# Side-chain replacements in a minibinder against a Corynebacterium flavodoxin

The site on this Corynebacterium flavodoxin posed a mixed chemical problem. Acidic side chains lay alongside arginines, a cysteine-rich loop and an aromatic C-terminus, so the 88-residue helical binder had to accommodate both signs of charge as well as nonpolar surface. All structures and binding outcomes here were predicted by computation, not measured.

Target sequence: MSEIVGDNVVELDGVEYRFEWPADKTLLQSMLDAGIPAPHSCQMGRCGACRVHVEGPQTRMRENHVLDDFDVEAGDRLACQTLRNEGDLTAAELDYPF

Starting binder: SLARALRKSRIYREALMMRIMNKLRKMARSSPIERRAYDLSMNGSERDMERYLRDYERSRDPSLEEDIAMYFVFHRLRYLRKERRLRQ

Predicted starting complex, target first:
């Protein structure tokens, strides 16, 4: 049974959504599986349409062609490339600036 | 939280958009694709940006430069739409 964190929250266009984030799925796929209309396009870490601010768990990105070190240190992530570190059960709080 | 409230402020959005556009402006010096995206983002209408994004979605096998250019136009359009909604 995969490890799931279920109290993750995202605010998008003034609407707050909750979703489950299994450790084996990207942040974007987890939101899409919950029916959340999260912004995306290429899903390959190149275009950055999925840029989101993340607080809470430790994460890693598979590919990142658009965010510099300042962006990442500030908490910004490409949702299509972001995985939750296994064993970190902290719930994520997400914001889309635009 | 206070940090979350600050991230939703107009000042934060303006600062972030400025950083994003400055990055595109620098890339536009040596890339015709990014130069076109920069000119569109700064001088184009929202309708022009929407067309650009539709054309991107229909393209086959976009290059890295095209993916990066799309990033800038995508976020510029979202920024402009949000600022318009919030200036009520």

Each mutant was compared with the parent sequence, meaning the best design up to that point, and its replacements were discarded unless stated otherwise. Residues belong to the binder unless labelled as the target's.

## Margins of the interface

The first mutant combined p.Leu16Glu and p.Arg85Tyr. Leu16 had packed against target Pro97 and Phe98, and Arg85 had formed a salt bridge with target Asp13. Its predicted hold on the target was looser than that of the parent sequence. Glu16 paired with target Arg51 but lay near target Asp76, while Tyr85 found no steady partner. Charge repulsion and the lost bridge may have outweighed the new pairing.

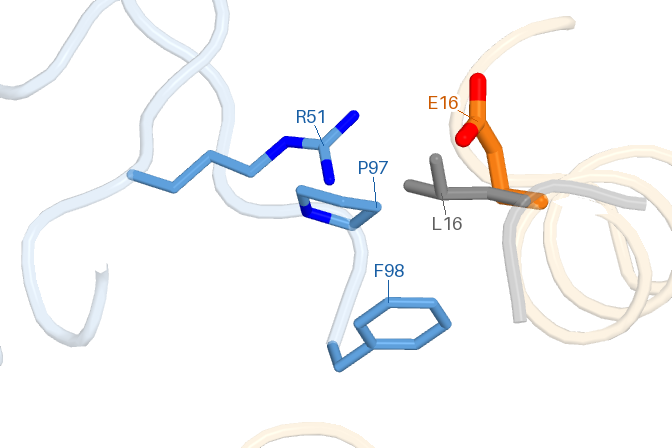
p.Leu16Glu beside target Arg51, Pro97 and Phe98, with the old side chain gray, the new one orange and target residues blue. The close-ups each come from a single predicted structure, whose polar contacts are dashed; the discussion ignores those that don't recur across predictions.

In the parent of p.Ser63Phe with p.Tyr79Val, the Ser63 backbone hydrogen-bonded to target Arg46, and Tyr79 lay against target Phe98. In the model, the pair appeared to impair binding. Phe63 rested on target Met44 without the hydrogen bond, and neighbouring Leu64 lost its packing. Val79 still reached target Phe98, though presumably with less surface.

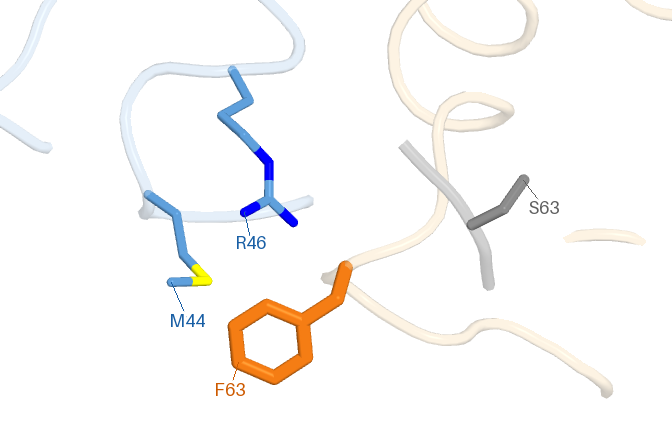
p.Ser63Phe near target Met44 and Arg46, with the old binder superposed on the new pose.

The replacements p.Pro62Leu and p.Leu64Glu altered a residue whose backbone bonded to target Arg46 and one that packed against target Arg46 and His65. The predicted outcome was essentially no change in affinity. Leu62 kept the bond, which needed no particular side chain, and Glu64 only grazed target His65, suggesting that the leucine packing was dispensable here.

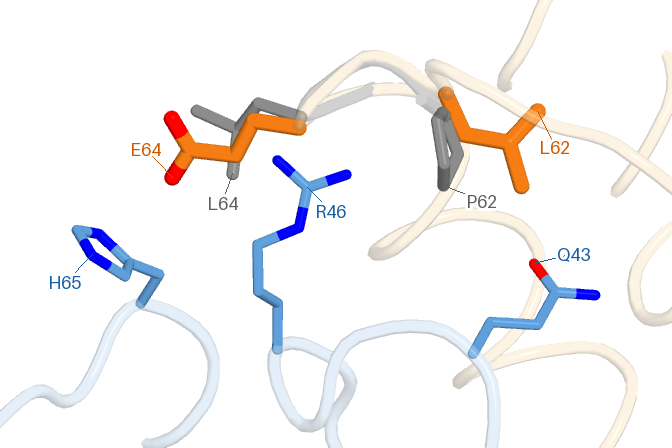
p.Leu64Glu and p.Pro62Leu near target Gln43, Arg46 and His65.

## Around target Phe98

The next mutant carried p.Phe72Tyr and p.His75Gln. Phe72 had no steady contact, whereas His75 bonded to the backbone of target Gly48 and touched target Phe98. Predicted binding improved, and this became the parent sequence. Gln75 bonded to the backbone of target Ala49 and kept the packing, while Tyr72 brushed target Val66. A flexible amide may have suited the loop backbone better than a rigid ring, although neither replacement was tested alone.

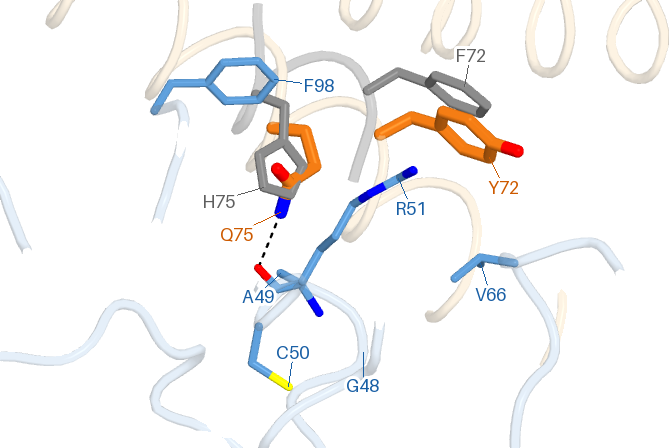
p.His75Gln and p.Phe72Tyr with target Gly48, Ala49, Cys50, Arg51, Val66 and Phe98.

Both p.Arg13Glu and p.Tyr79Phe changed residues that lay on target Phe98, with Arg13 also covering target Pro97. The mutant was predicted to be a much worse binder. Both new residues still touched target Phe98, but Glu13 no longer reached the proline. An added negative charge near the target's acidic C-terminus was a plausible cause, though the missing hydroxyl could also have mattered.

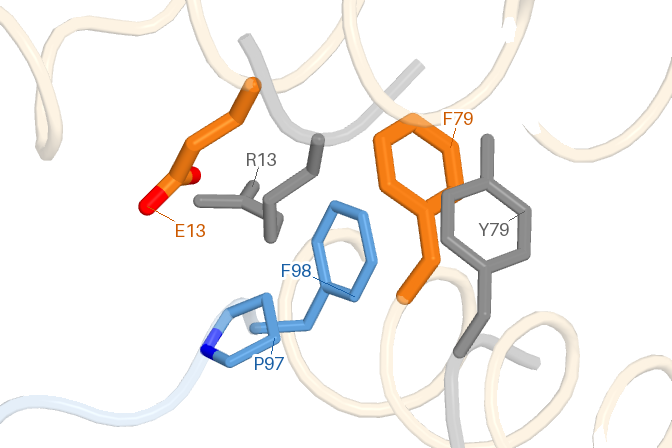
p.Arg13Glu and p.Tyr79Phe beside target Pro97 and Phe98.

The pair p.Ile20Met and p.Asn22Asp changed another neighbour of target Phe98 and a residue with no steady contact. This mutant was a stronger predicted binder and became the parent sequence. Met20 stayed on the ring, and Asp22 remained unengaged. Unbranched methionine may have fitted more easily, but the contacts did not explain the gain.

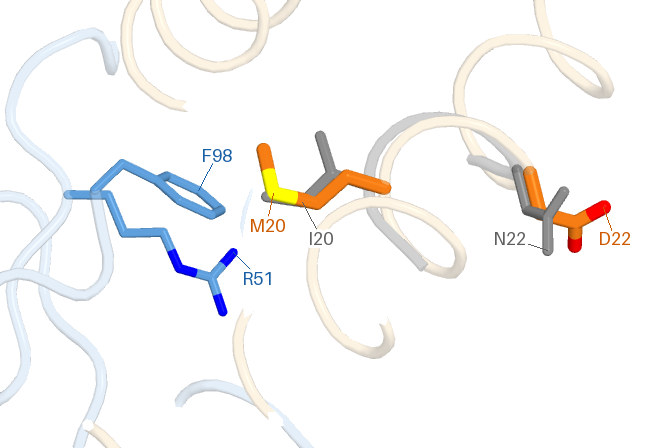
p.Ile20Met and p.Asn22Asp, shown with target Arg51 and Phe98.

One mutant combined p.Leu16Ala, p.Glu57Arg and p.Lys82Ser. Leu16 had packed against target Arg51, Pro97 and Phe98, Glu57 had hydrogen-bonded to target Ser41 and Gln43, and Lys82 had lain on target Phe98. Its modelled hold was far looser. Ala16 and Ser82 scarcely reached target Phe98, and Arg57 only skimmed target Ser41. Two separate patches had thus been stripped at once, and either could have caused the loss.

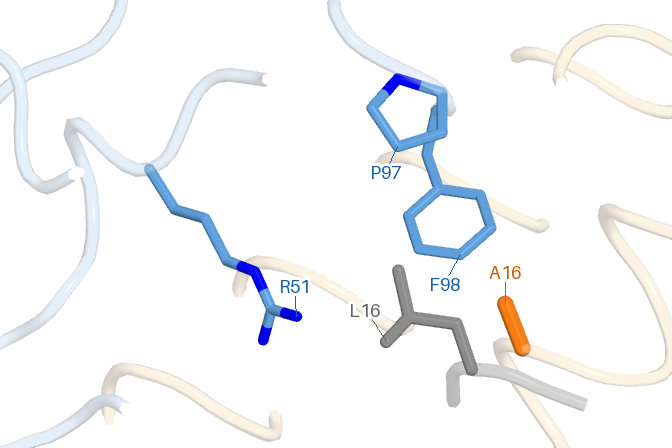
p.Leu16Ala with target Arg51, Pro97 and Phe98.

Two aromatic residues were exchanged in p.Phe74Met with p.Tyr79His. Phe74 had spanned target Pro39, His40, Ser41 and Ala49, and Tyr79 had met target Phe98. The pair appeared to impair modelled binding severely. His79 kept its contact, but Met74 retained only target Ala49, suggesting that this stretch of loop needed a broad, flat ring.

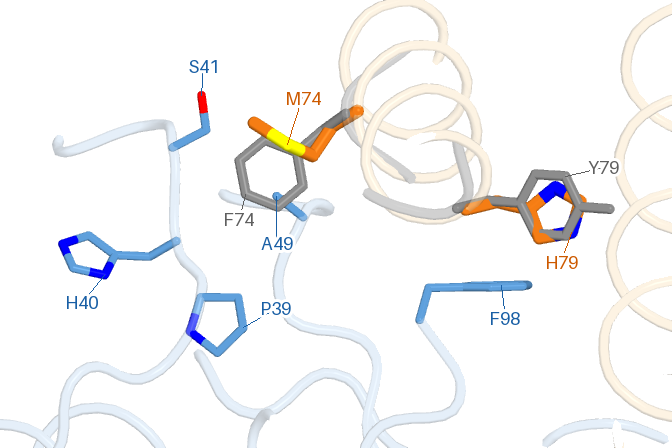
p.Phe74Met and p.Tyr79His with target Pro39, His40, Ser41, Ala49 and Phe98.

## The cysteine-rich loop and outlying contacts

The combination p.Glu57Arg, p.Lys82Tyr and p.Arg85Glu replaced residues that contacted target Ser41 and Gln43, Phe98, and Asp13, respectively. A large loss of affinity was predicted. Tyr82 preserved the packing, but Glu85 lost the salt bridge, Arg57 again made little contact, and Tyr56 and Pro62 lost backbone bonds to the loop. Both charge reversals were plausible causes.

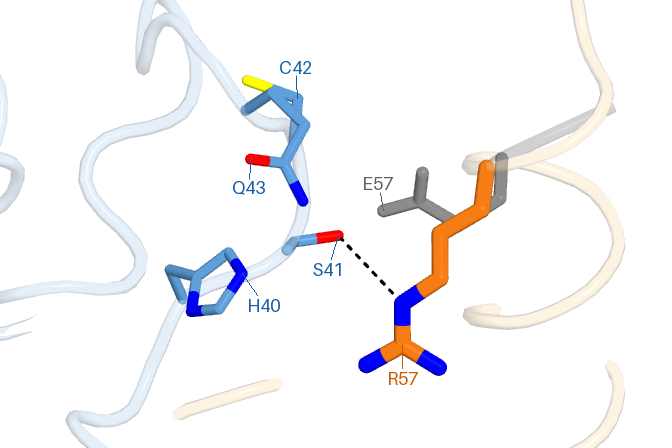
p.Glu57Arg beside target His40, Ser41, Cys42 and Gln43.

Another mutant carried p.Leu6Tyr, p.Lys8Gln and p.Glu57Asp. Leu6 had no steady partner, Lys8 formed a salt bridge with target Glu11, and Glu57 bonded to target Ser41 and Gln43. Computed binding improved, making this the parent sequence. Tyr6 stayed unengaged, Gln8 bonded to the backbone of target Tyr96, and Asp57 packed against target Cys42 and bonded to its backbone. A short carboxylate may have suited this loop, consistent with the arginine results, but its share of the gain was not isolated.

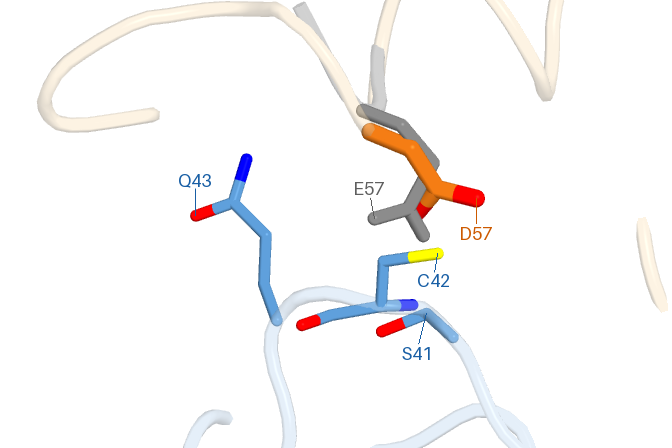
p.Glu57Asp beside target Ser41, Cys42 and Gln43.

The replacements p.Leu16Met and p.Leu64Asn removed leucines that packed against target Arg51, Pro97 and Phe98 and against target His65, respectively. The prediction indicated a much worse binder. Met16 kept the same partners, Asn64 had none, and Gln8 and Tyr56 lost backbone bonds. Because Glu64 had been tolerated earlier, the local contacts did not readily explain so large a loss.

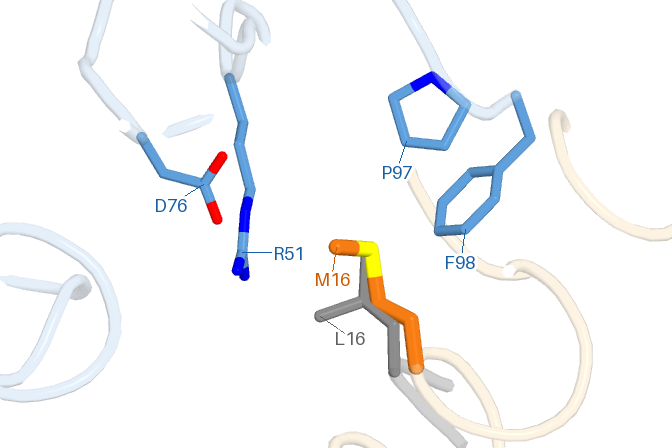
p.Leu16Met with target Arg51, Asp76, Pro97 and Phe98.

## Acidic patches of the target

In the parent of p.Lys23His with p.Leu64Gln, Lys23 formed salt bridges with target Asp68 and Asp71, and Leu64 touched target His65. The mutant was expected to bind far more weakly. Neither new residue made steady contact. Histidine, shorter and mostly uncharged, was probably a poor substitute between two carboxylates.

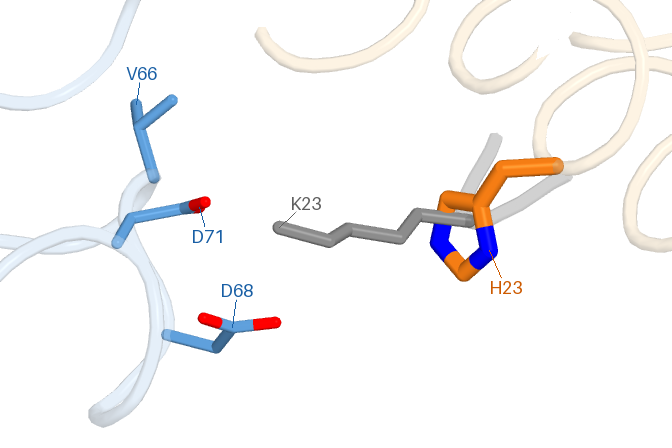
p.Lys23His near target Val66, Asp68 and Asp71.

The set p.Gln8Met, p.Tyr12Arg and p.Arg85Tyr changed the residue bonded to target Tyr96, one that grazed target Asp76 and Pro97, and the partner of target Asp13. The predicted hold was much looser. Met8 packed against target Asp95 and Tyr96, while Arg12 and Tyr85 made no steady contact. Nonpolar packing apparently did not compensate for the lost polar interactions.

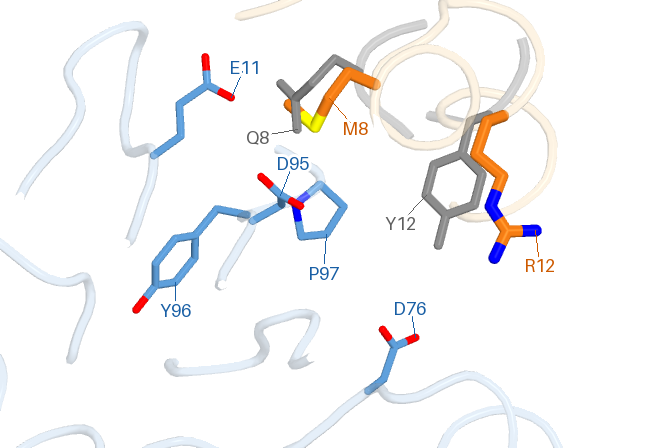
p.Gln8Met and p.Tyr12Arg with target Glu11, Asp76, Asp95, Tyr96 and Pro97.

## Helix 5 and its neighbours

The pair p.Tyr12Phe and p.Phe74Glu altered the light contact with target Asp76 and Pro97 and the ring covering target Pro39, His40 and Ala49. It appeared to impair binding in the model. Phe12 remained marginal. Glu74 bonded to target Ser41 but, like methionine, packed only against target Ala49, again pointing to the value of the ring.

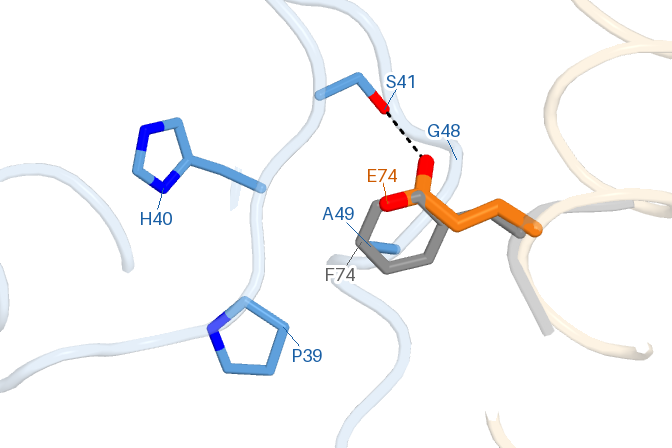
p.Phe74Glu with target Pro39, His40, Ser41, Gly48 and Ala49.

Charged residues were exchanged in p.Lys23Arg with p.Asp67Tyr. Lys23 had bridged target Asp68 and Asp71, and Asp67 had paired with target Arg46 while touching target Cys47. The predicted outcome was a loss of affinity. Arg23 kept both bridges and added a bond to the backbone of target Val66, whereas Tyr67 kept only the cysteine contact. The lost pairing with target Arg46 was therefore the likelier cause.

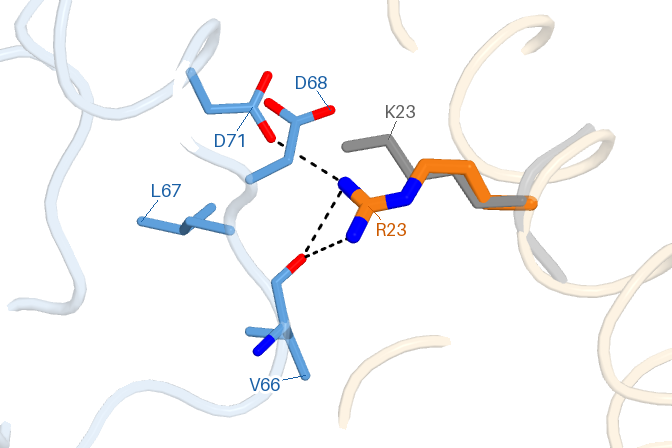
p.Lys23Arg with target Val66, Leu67, Asp68 and Asp71.

A further mutant combined p.Tyr56Lys, p.Asp67Glu and p.Phe74Leu. Tyr56 had packed against and bonded to target Gln43, Asp67 had paired with target Arg46, and Phe74 had covered target Pro39, His40 and Ala49. Predicted binding deteriorated sharply. Lys56 and Leu74 lost steady contact, and Glu67 merely brushed target Cys42 and Cys47. Retaining the charge did not preserve the salt bridge, perhaps because side-chain length also mattered.

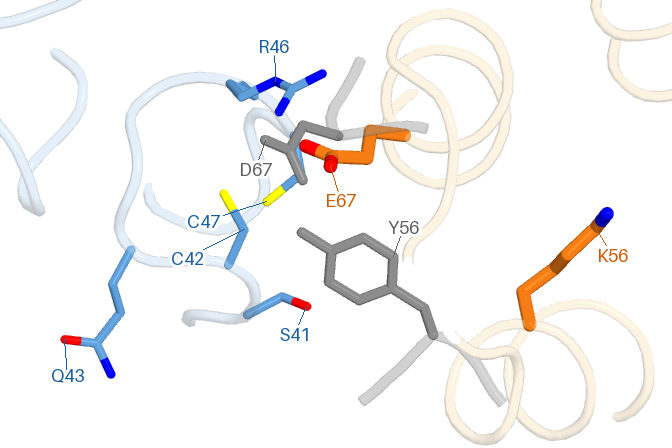
p.Asp67Glu and p.Tyr56Lys with target Ser41, Cys42, Gln43, Arg46 and Cys47.

The replacements p.Ile68Leu and p.Lys82Met changed residues lying against target His65 and Val66 and against target Phe98, respectively. The mutant was predicted to be a much worse binder. Leu68 kept only target Val66, while Met82 stayed on the ring. Lysine's charge may have complemented the target's terminal carboxylate, which would fit the serine and tyrosine results, but the contacts did not establish this.

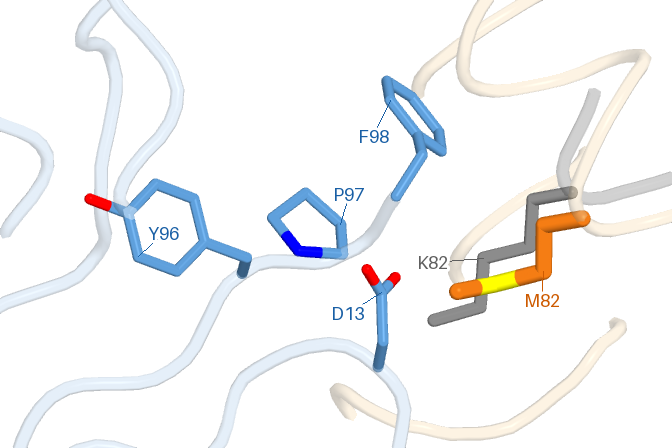
p.Lys82Met with target Asp13, Tyr96, Pro97 and Phe98.

## Requirements of the site

The best design carried p.Leu6Tyr, p.Lys8Gln, p.Ile20Met, p.Asn22Asp, p.Glu57Asp, p.Phe72Tyr and p.His75Gln. It was predicted to bind far better than the starting binder, with a confidently modelled interface.

Final binder: SLARAYRQSRIYREALMMRMMDKLRKMARSSPIERRAYDLSMNGSERDMERYLRDYDRSRDPSLEEDIAMYYVFQRLRYLRKERRLRQ

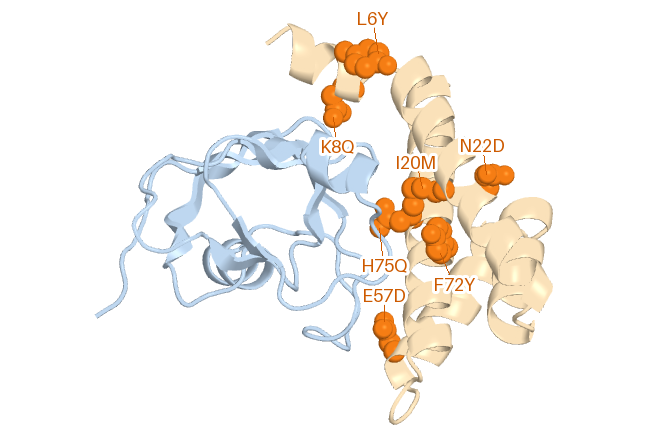
The final complex, with the target pale blue, the binder pale orange and side chains that differ from the start as orange spheres.

Because replacements were always made in groups, preferences at single positions remained inferences. The predictions favored enclosing target Phe98 with nonpolar Leu16, Met17 and Met20, aromatic Tyr79, and the long basic side chains of Arg13, Arg78 and Lys82. Along the cysteine-rich loop, they favored an aromatic ring at position 74, Tyr56 against target Gln43, and polar groups that reached the backbone, namely Asp57 and Gln75. Gln8 played a similar role at target Tyr96.

At the margins, the predictions favored complementary charges: Lys23 at target Asp68 and Asp71, Arg85 at target Asp13, and Asp67 at target Arg46. They disfavored mutants that removed these pairings, placed arginine at position 57, trimmed the side chains around target Phe98 or gave up the Phe74 ring.